The target is a type II toxin-antitoxin system RelE/ParE family toxin from Bacteroidota.

Target sequence: MGAYKISKECEIDISEIYEYGIEKFGLKQAQEYLIGLHNLFQTLTENSGIGTDASEFYLTLKRFVYKSHMVFYLQSESGIFIVRTLSQKYGLRTSFDIIISKK

Starting nanobody, numbered sequentially along the chain: QVQLVESGGGLVQAGGSLRLSCAASGFTFSKSIFHWYRQAPGKEREWVAAIGPSGDSTHYADSVKGRFTISRDNAKNTVYLQMNSLKPEDTAVYYCNVLVFNNGEAFPFYWGQGTQVTVSA

Computed backbone of the complex, before any changes:
Amino acid sequence: MGAYKISKECEIDISEIYEYGIEKFGLKQAQEYLIGLHNLFQTLTENSGIGTDASEFYLTLKRFVYKSHMVFYLQSESGIFIVRTLSQKYGLRTSFDIIISKK
Amino acid sequence: QVQLVESGGGLVQAGGSLRLSCAASGFTFSKSIFHWYRQAPGKEREWVAAIGPSGDSTHYADSVKGRFTISRDNAKNTVYLQMNSLKPEDTAVYYCNVLVFNNGEAFPFYWGQGTQVTVSA
Repeated sequence: MGAYKISKECEIDISEIYEYGIEKFGLKQAQEYLIGLHNLFQTLTENSGIGTDASEFYLTLKRFVYKSHMVFYLQSESGIFIVRTLSQKYGLRTSFDIIISKK
Repeated sequence: QVQLVESGGGLVQAGGSLRLSCAASGFTFSKSIFHWYRQAPGKEREWVAAIGPSGDSTHYADSVKGRFTISRDNAKNTVYLQMNSLKPEDTAVYYCNVLVFNNGEAFPFYWGQGTQVTVSA
């Protein structure tokens, strides 16, 4: 059984999702959304192949849709690395710069 | 290991004030979202307040708005609940709770053991 790690940029993504969720939908719905996202990250560590190919942005990158967001991740020997969790409102033409921080 | 230790509870007369503290360790404090919950005898645990990672985003249950203030000190890894104008209805065990996305082996919500607040008429 592996584990997931989250990029610094994705930690910010998650915090923004939660705070927006609290503001717009209330605490209970925001918490349920984040519990579901956490459960998805764990599922991806166990079944990292269930995402779809996103290599058009970065070699070996995968993506998986979670409700109104898209999770981008890389596979590793010990699990997965969650790169970003981005709103689907940005469309399917998300640039590499949006997904991978220039840092 | 995530650890939350509440303190500052006690007995106070109605109209009085108390400040609760929640000392946190075992995770990155500055990126975490904290909550206070409370549970009165014979009642379900209810949410009281929440605070975002920077401390700028705060939210309160209607029953405590204007009387309670949640705050955080990231340098001391501590969250506070300043409780003013206390009422007997505020009598409960108060719990600190944190949301942490961690290495896949932990649930994302962690609880302290609680601190008793008793408000006498």

All structures and binding effects here are computational predictions, not laboratory measurements.

Trial 1. The reference, meaning the best design so far, is initially the starting nanobody. Its CDR3 residue Pro108 rests against Ile35 and His38 on a target helix. What does P108S do?

Prediction: Binding is greatly reduced, and no reliable complex emerges. Serine probably sacrifices both proline's nonpolar contact and its restraint on the loop.

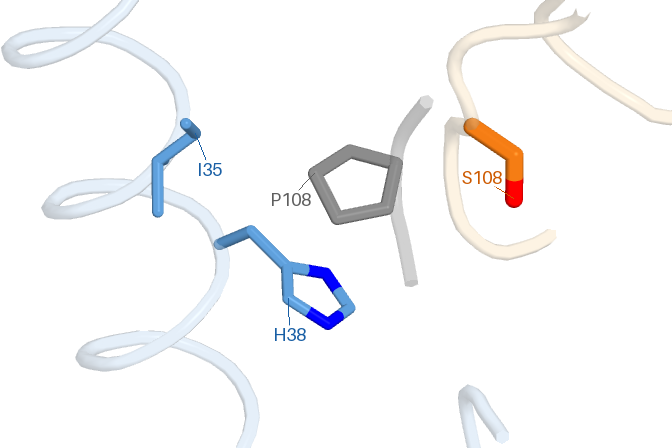
P108S beside target Ile35 and His38, with the old side chain gray, the new one orange and target residues blue. Only one of the repeated predictions is pictured each time, with dashes for its possible hydrogen bonds; only those that persist from model to model count as bonds in the text.

Trial 2. In CDR3, Asn103 contacts target Ala3, while Ala106 grazes target His38. How does N103G with A106P fare?

Prediction: The pair scores below the reference. Both mutations could alter the loop's flexibility, but the pose is too uncertain to explain the loss.

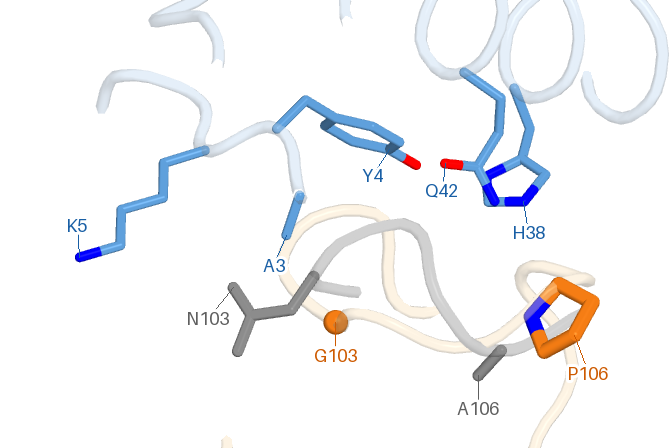
N103G and A106P near target Ala3, Tyr4 and His38.

Trial 3. CDR3's Phe101 nestles among target Ile6, Ile14, Leu34, Leu37, His38 and Phe41, and nearby Gly104 brushes target Gln42. What follows from F101M plus G104M?

Prediction: Predicted affinity is lower, with no dependable pose. Methionine may fill this largely hydrophobic pocket less well than a flat ring, though replacing the glycine could also matter.

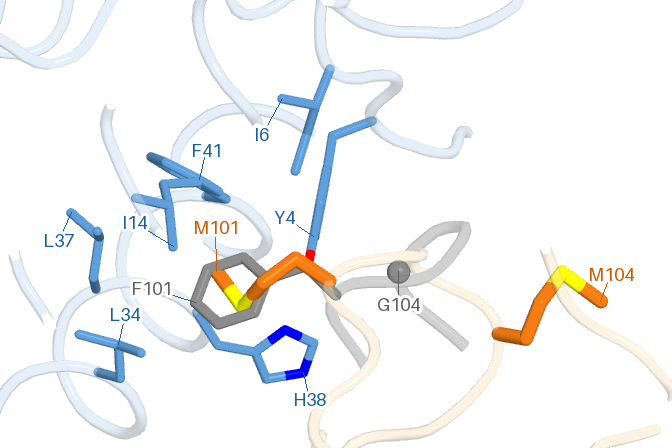
F101M and G104M, with target Ile14, Leu34, Leu37 and Phe41.

Trial 4. Binder Asn103 meets Ala3 on a target strand, and binder Pro108 meets target Ile35 and His38. What if N103W accompanies P108S?

Prediction: The variant underperforms in silico and its placement is uncertain. The drop is smaller than with P108S alone, so tryptophan may compensate in part.

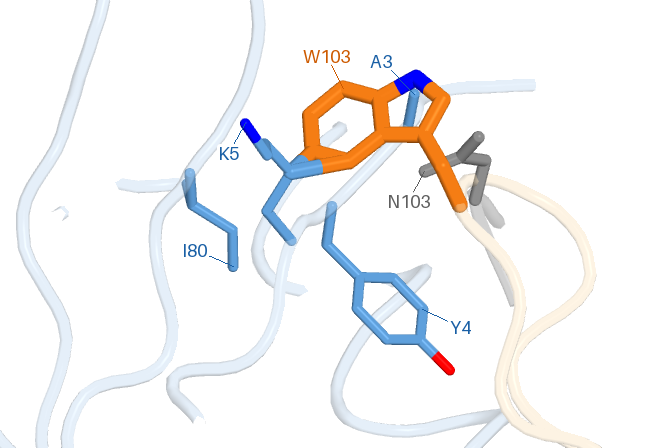
N103W near target Ala3, Tyr4 and Lys5.

Trial 5. Lys31 in CDR1 forms a salt bridge with target Glu11, and Phe109 in CDR3 lies against target Gln31 and Ile35. What is the effect of K31Y with F109L?

Prediction: The combination is predicted to impair binding and yields no trustworthy pose. Losing either the positive charge or the ring at 109 could be responsible.

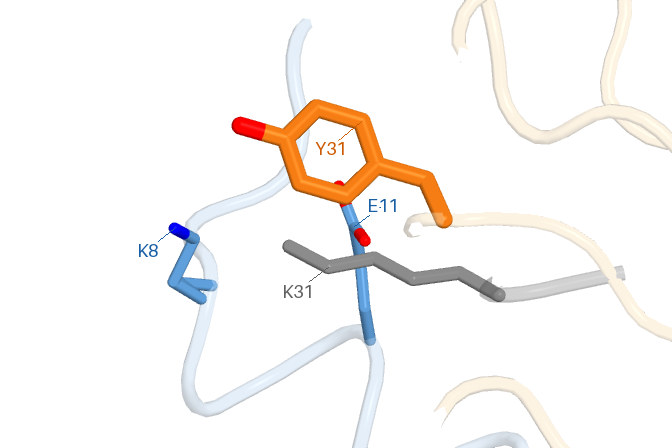
K31Y beside target Lys8 and Glu11.

Trial 6. Binder Pro108 and Phe109 together cover target Gln31, Ile35 and His38. How do P108D and F109L compare?

Prediction: They score far below the reference, without a credible complex. A carboxylate and a smaller side chain plausibly make a poor cover for the target's nonpolar Ile35, but their effects are not separated.

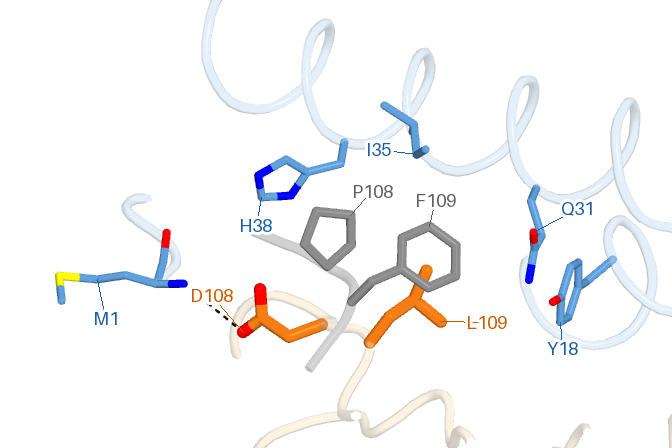
P108D and F109L with target Gln31, Ile35 and His38.

Trial 7. Gly52 and Ser57 in CDR2 each lightly touch target Glu19. What happens with G52D and S57A?

Prediction: Predicted affinity is much lower, and the pose is unreliable. Aspartate may crowd and repel the glutamate, while alanine removes a hydroxyl that could bond to it.

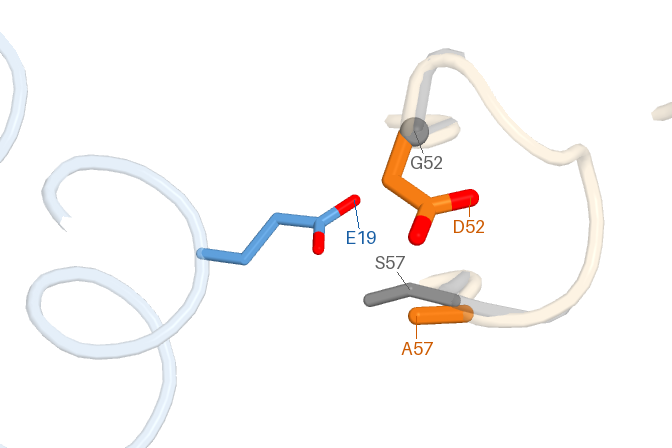
G52D and S57A near target Glu19, with the variant laid onto the earlier design's pose.

Trial 8. Binder Gly52 borders target Glu19, and CDR3's Asn102 skims target Tyr4 and His38. What about G52D with N102I?

Prediction: Binding is sharply reduced, with no convincing pose. Asp52 is common to this trial and the previous one, making it the likely cause, though it is never tested alone.

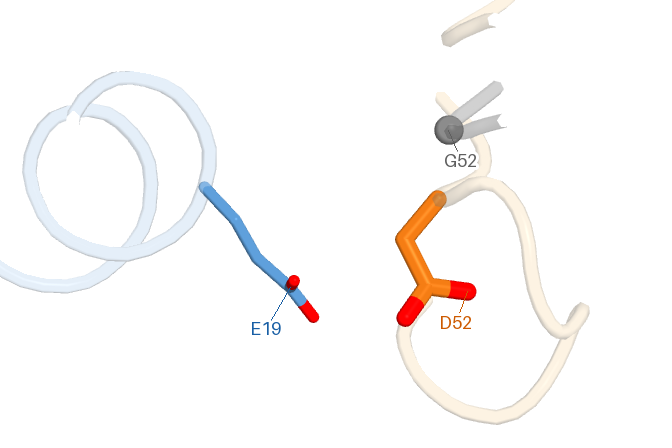
G52D beside target Glu19.

Trial 9. Pro53 in CDR2 sits against Ser15 on a target helix. How does P53Y score?

Prediction: Binding is essentially unchanged, and the mutation is not kept. Tyr53 still meets target Ser15, reaches Ile12 and adds a backbone hydrogen bond to Glu19, so extra contacts need not bring a gain.

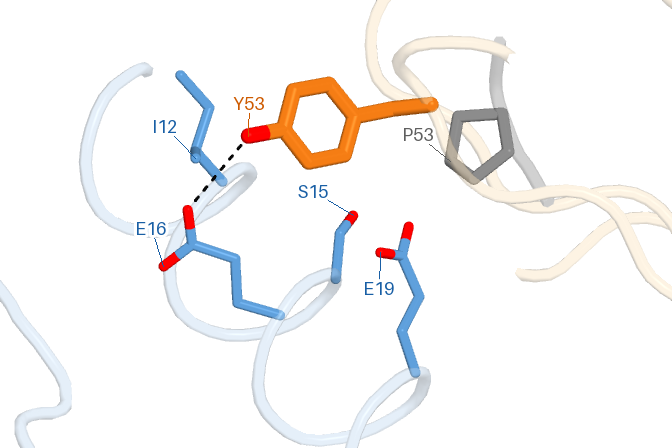
P53Y with target Ile12, Ser15 and Glu19.

Trial 10. In CDR3, Glu105 just reaches target Gln42, and Phe109 leans on target Gln31 and Ile35. What do E105S and F109I do?

Prediction: The pair underperforms badly in silico and cannot be placed with confidence. Every variant lacking Phe109 has lost ground so far, hinting that its ring matters.

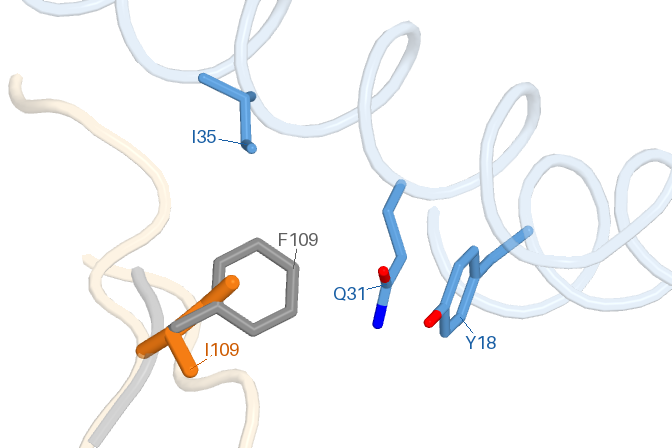
F109I near target Tyr18, Gln31 and Ile35, with the variant laid onto the earlier design's pose.

Trial 11. Binder Lys31 pairs with target Glu11, and binder Ala106 makes glancing contact with target His38. What comes of K31R with A106P?

Prediction: This variant scores above the reference and replaces it, carrying both mutations forward. Arg31 keeps the salt bridge, adds contact with target Lys8 and Ile12, and makes a backbone hydrogen bond to Ser15. Pro106 only brushes target His38 and Asn39. Arginine's reach may help, as may a stiffer CDR3, but neither is isolated.

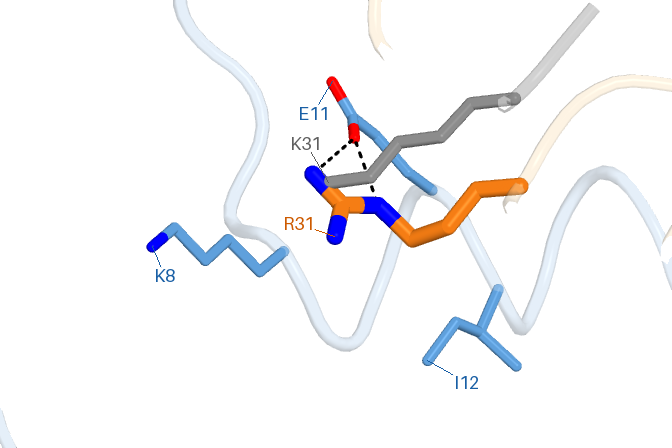
K31R with target Lys8, Glu11 and Ile12.

Trial 12. Binder Phe101 occupies the pocket lined by target residues including Ile14, Leu34, Leu37 and Phe41. How does F101H fare?

Prediction: It is predicted to impair binding severely, leaving no reliable pose. Histidine is aromatic but smaller and more polar, so the pocket seems to need a large hydrophobic ring.

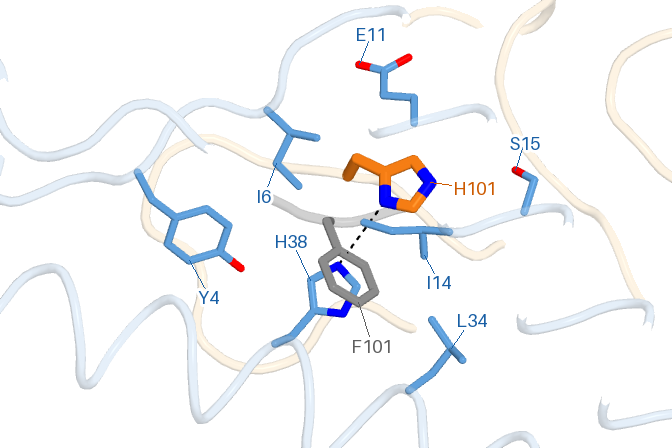
F101H among target Ile6, Ile14, Leu34 and His38.

Trial 13. Binder Asn103 now touches target Ala3 and Tyr4 and hydrogen-bonds to the Tyr4 backbone. What does N103G do alone?

Prediction: Affinity stays about level, and the reference stands. Gly103 bonds to target Tyr4 backbone to backbone, while other contacts shift in both directions. The asparagine side chain appears dispensable here, which leaves the loss in trial 2 unexplained.

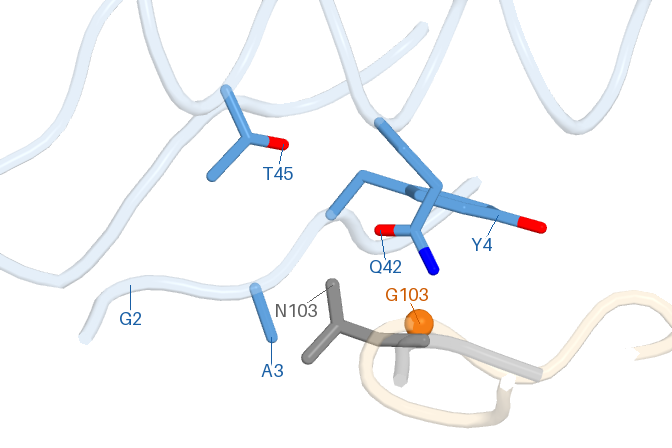
N103G beside target Ala3 and Tyr4.

Trial 14. Ile33 in CDR1 faces Ser15, Tyr18 and Glu19 along a target helix. What is the effect of I33F?

Prediction: Predicted affinity is much higher, and this becomes the reference. Phe33 keeps target Tyr18 and Glu19 and trades Ser15 for Ile22, probably covering this partly hydrophobic face better. The gain comes even though binder Arg31 loses its contacts with target Ile12 and Ser15.

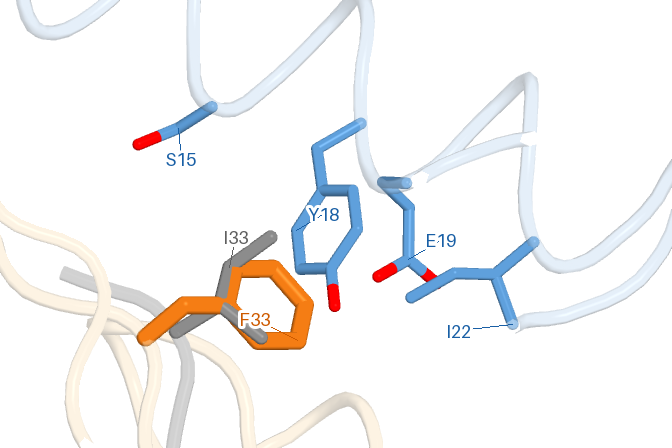
I33F with target Ser15, Tyr18, Glu19 and Ile22.

Trial 15. Binder Phe109 still lies across target Gln31 and Ile35. How does F109I fare by itself?

Prediction: It scores far below the reference. Ile109 scarcely reaches either residue, and the binder also loses the hydrogen bonds from His59 to target Glu19 and from Gly104 to target Gln42. A shorter, branched side chain apparently cannot replace the ring, consistent with the earlier leucine and isoleucine variants.

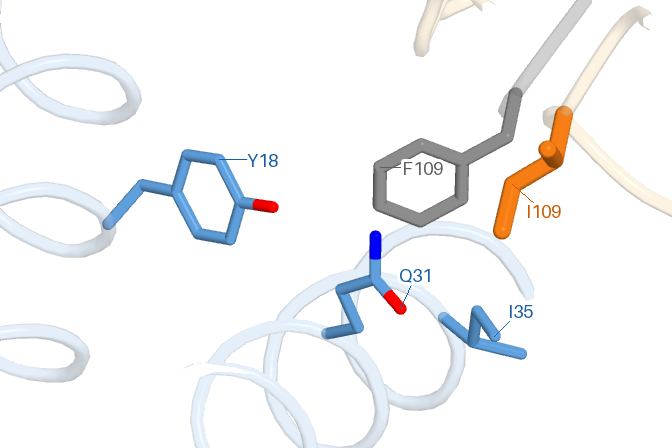
F109I near target Tyr18, Gln31 and Ile35.

Trial 16. Binder Phe33 contacts target Tyr18, Glu19 and Ile22, while binder Asn103 meets target Ala3 and Tyr4. What follows from F33Y with N103G?

Prediction: The pair outperforms the reference in silico, and both mutations are kept. Tyr33 stays against target Tyr18 and Ile22 and gains a hydrogen bond to Glu19, while Gly103 bonds to the target's Tyr4 backbone. Since N103G was neutral earlier, the new hydroxyl is the likelier contributor, though it is not tested alone.

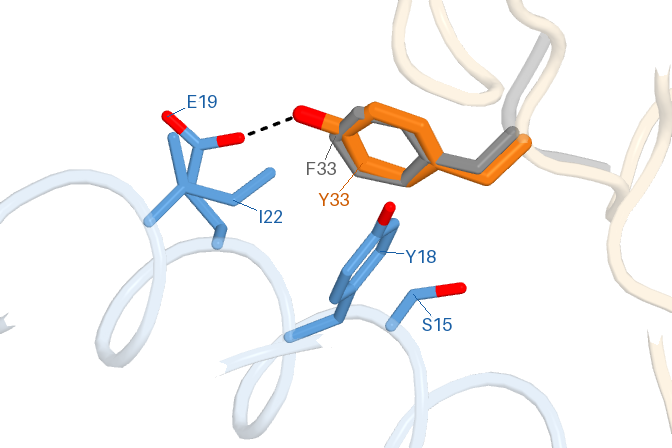
F33Y with target Tyr18, Glu19 and Ile22.

The best design carries K31R, I33Y, N103G and A106P. It has a confidently modelled interface and scores far above the start.

Final sequence: QVQLVESGGGLVQAGGSLRLSCAASGFTFSRSYFHWYRQAPGKEREWVAAIGPSGDSTHYADSVKGRFTISRDNAKNTVYLQMNSLKPEDTAVYYCNVLVFNGGEPFPFYWGQGTQVTVSA

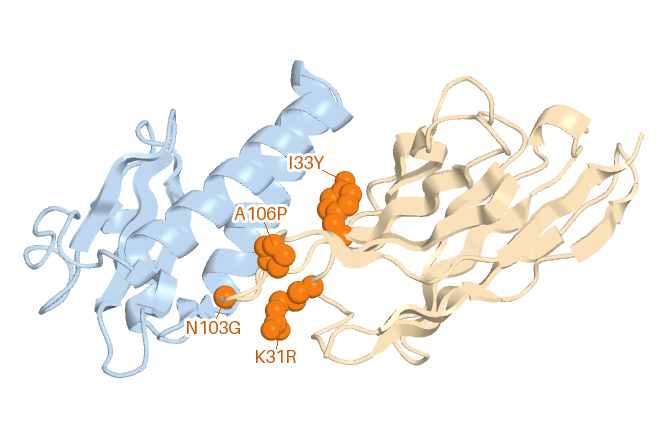
The whole final complex, with the target pale blue, the binder pale orange and side chains that differ from the start as orange spheres.

What does this target want from a binder? The predictions favor phenylalanine at binder position 101 for the hydrophobic pocket, and Pro108 and Phe109 over target Ile35. At 33 they favor an aromatic ring against target Tyr18 and Ile22, probably best with a hydroxyl for Glu19. A positive side chain at 31 appears to suit target Glu11, whereas positions 53 and 103 tolerate some change. Untested contacts also support the modelled interface: binder His35 and Leu99 meet target Tyr18, and framework Tyr37 and Trp47 meet target Gln31 and Leu27, respectively.

The predictions argue against smaller or more polar replacements for either phenylalanine, against polar substitutes for Pro108 and, less certainly, against an acidic residue at 52 beside the target's Glu19.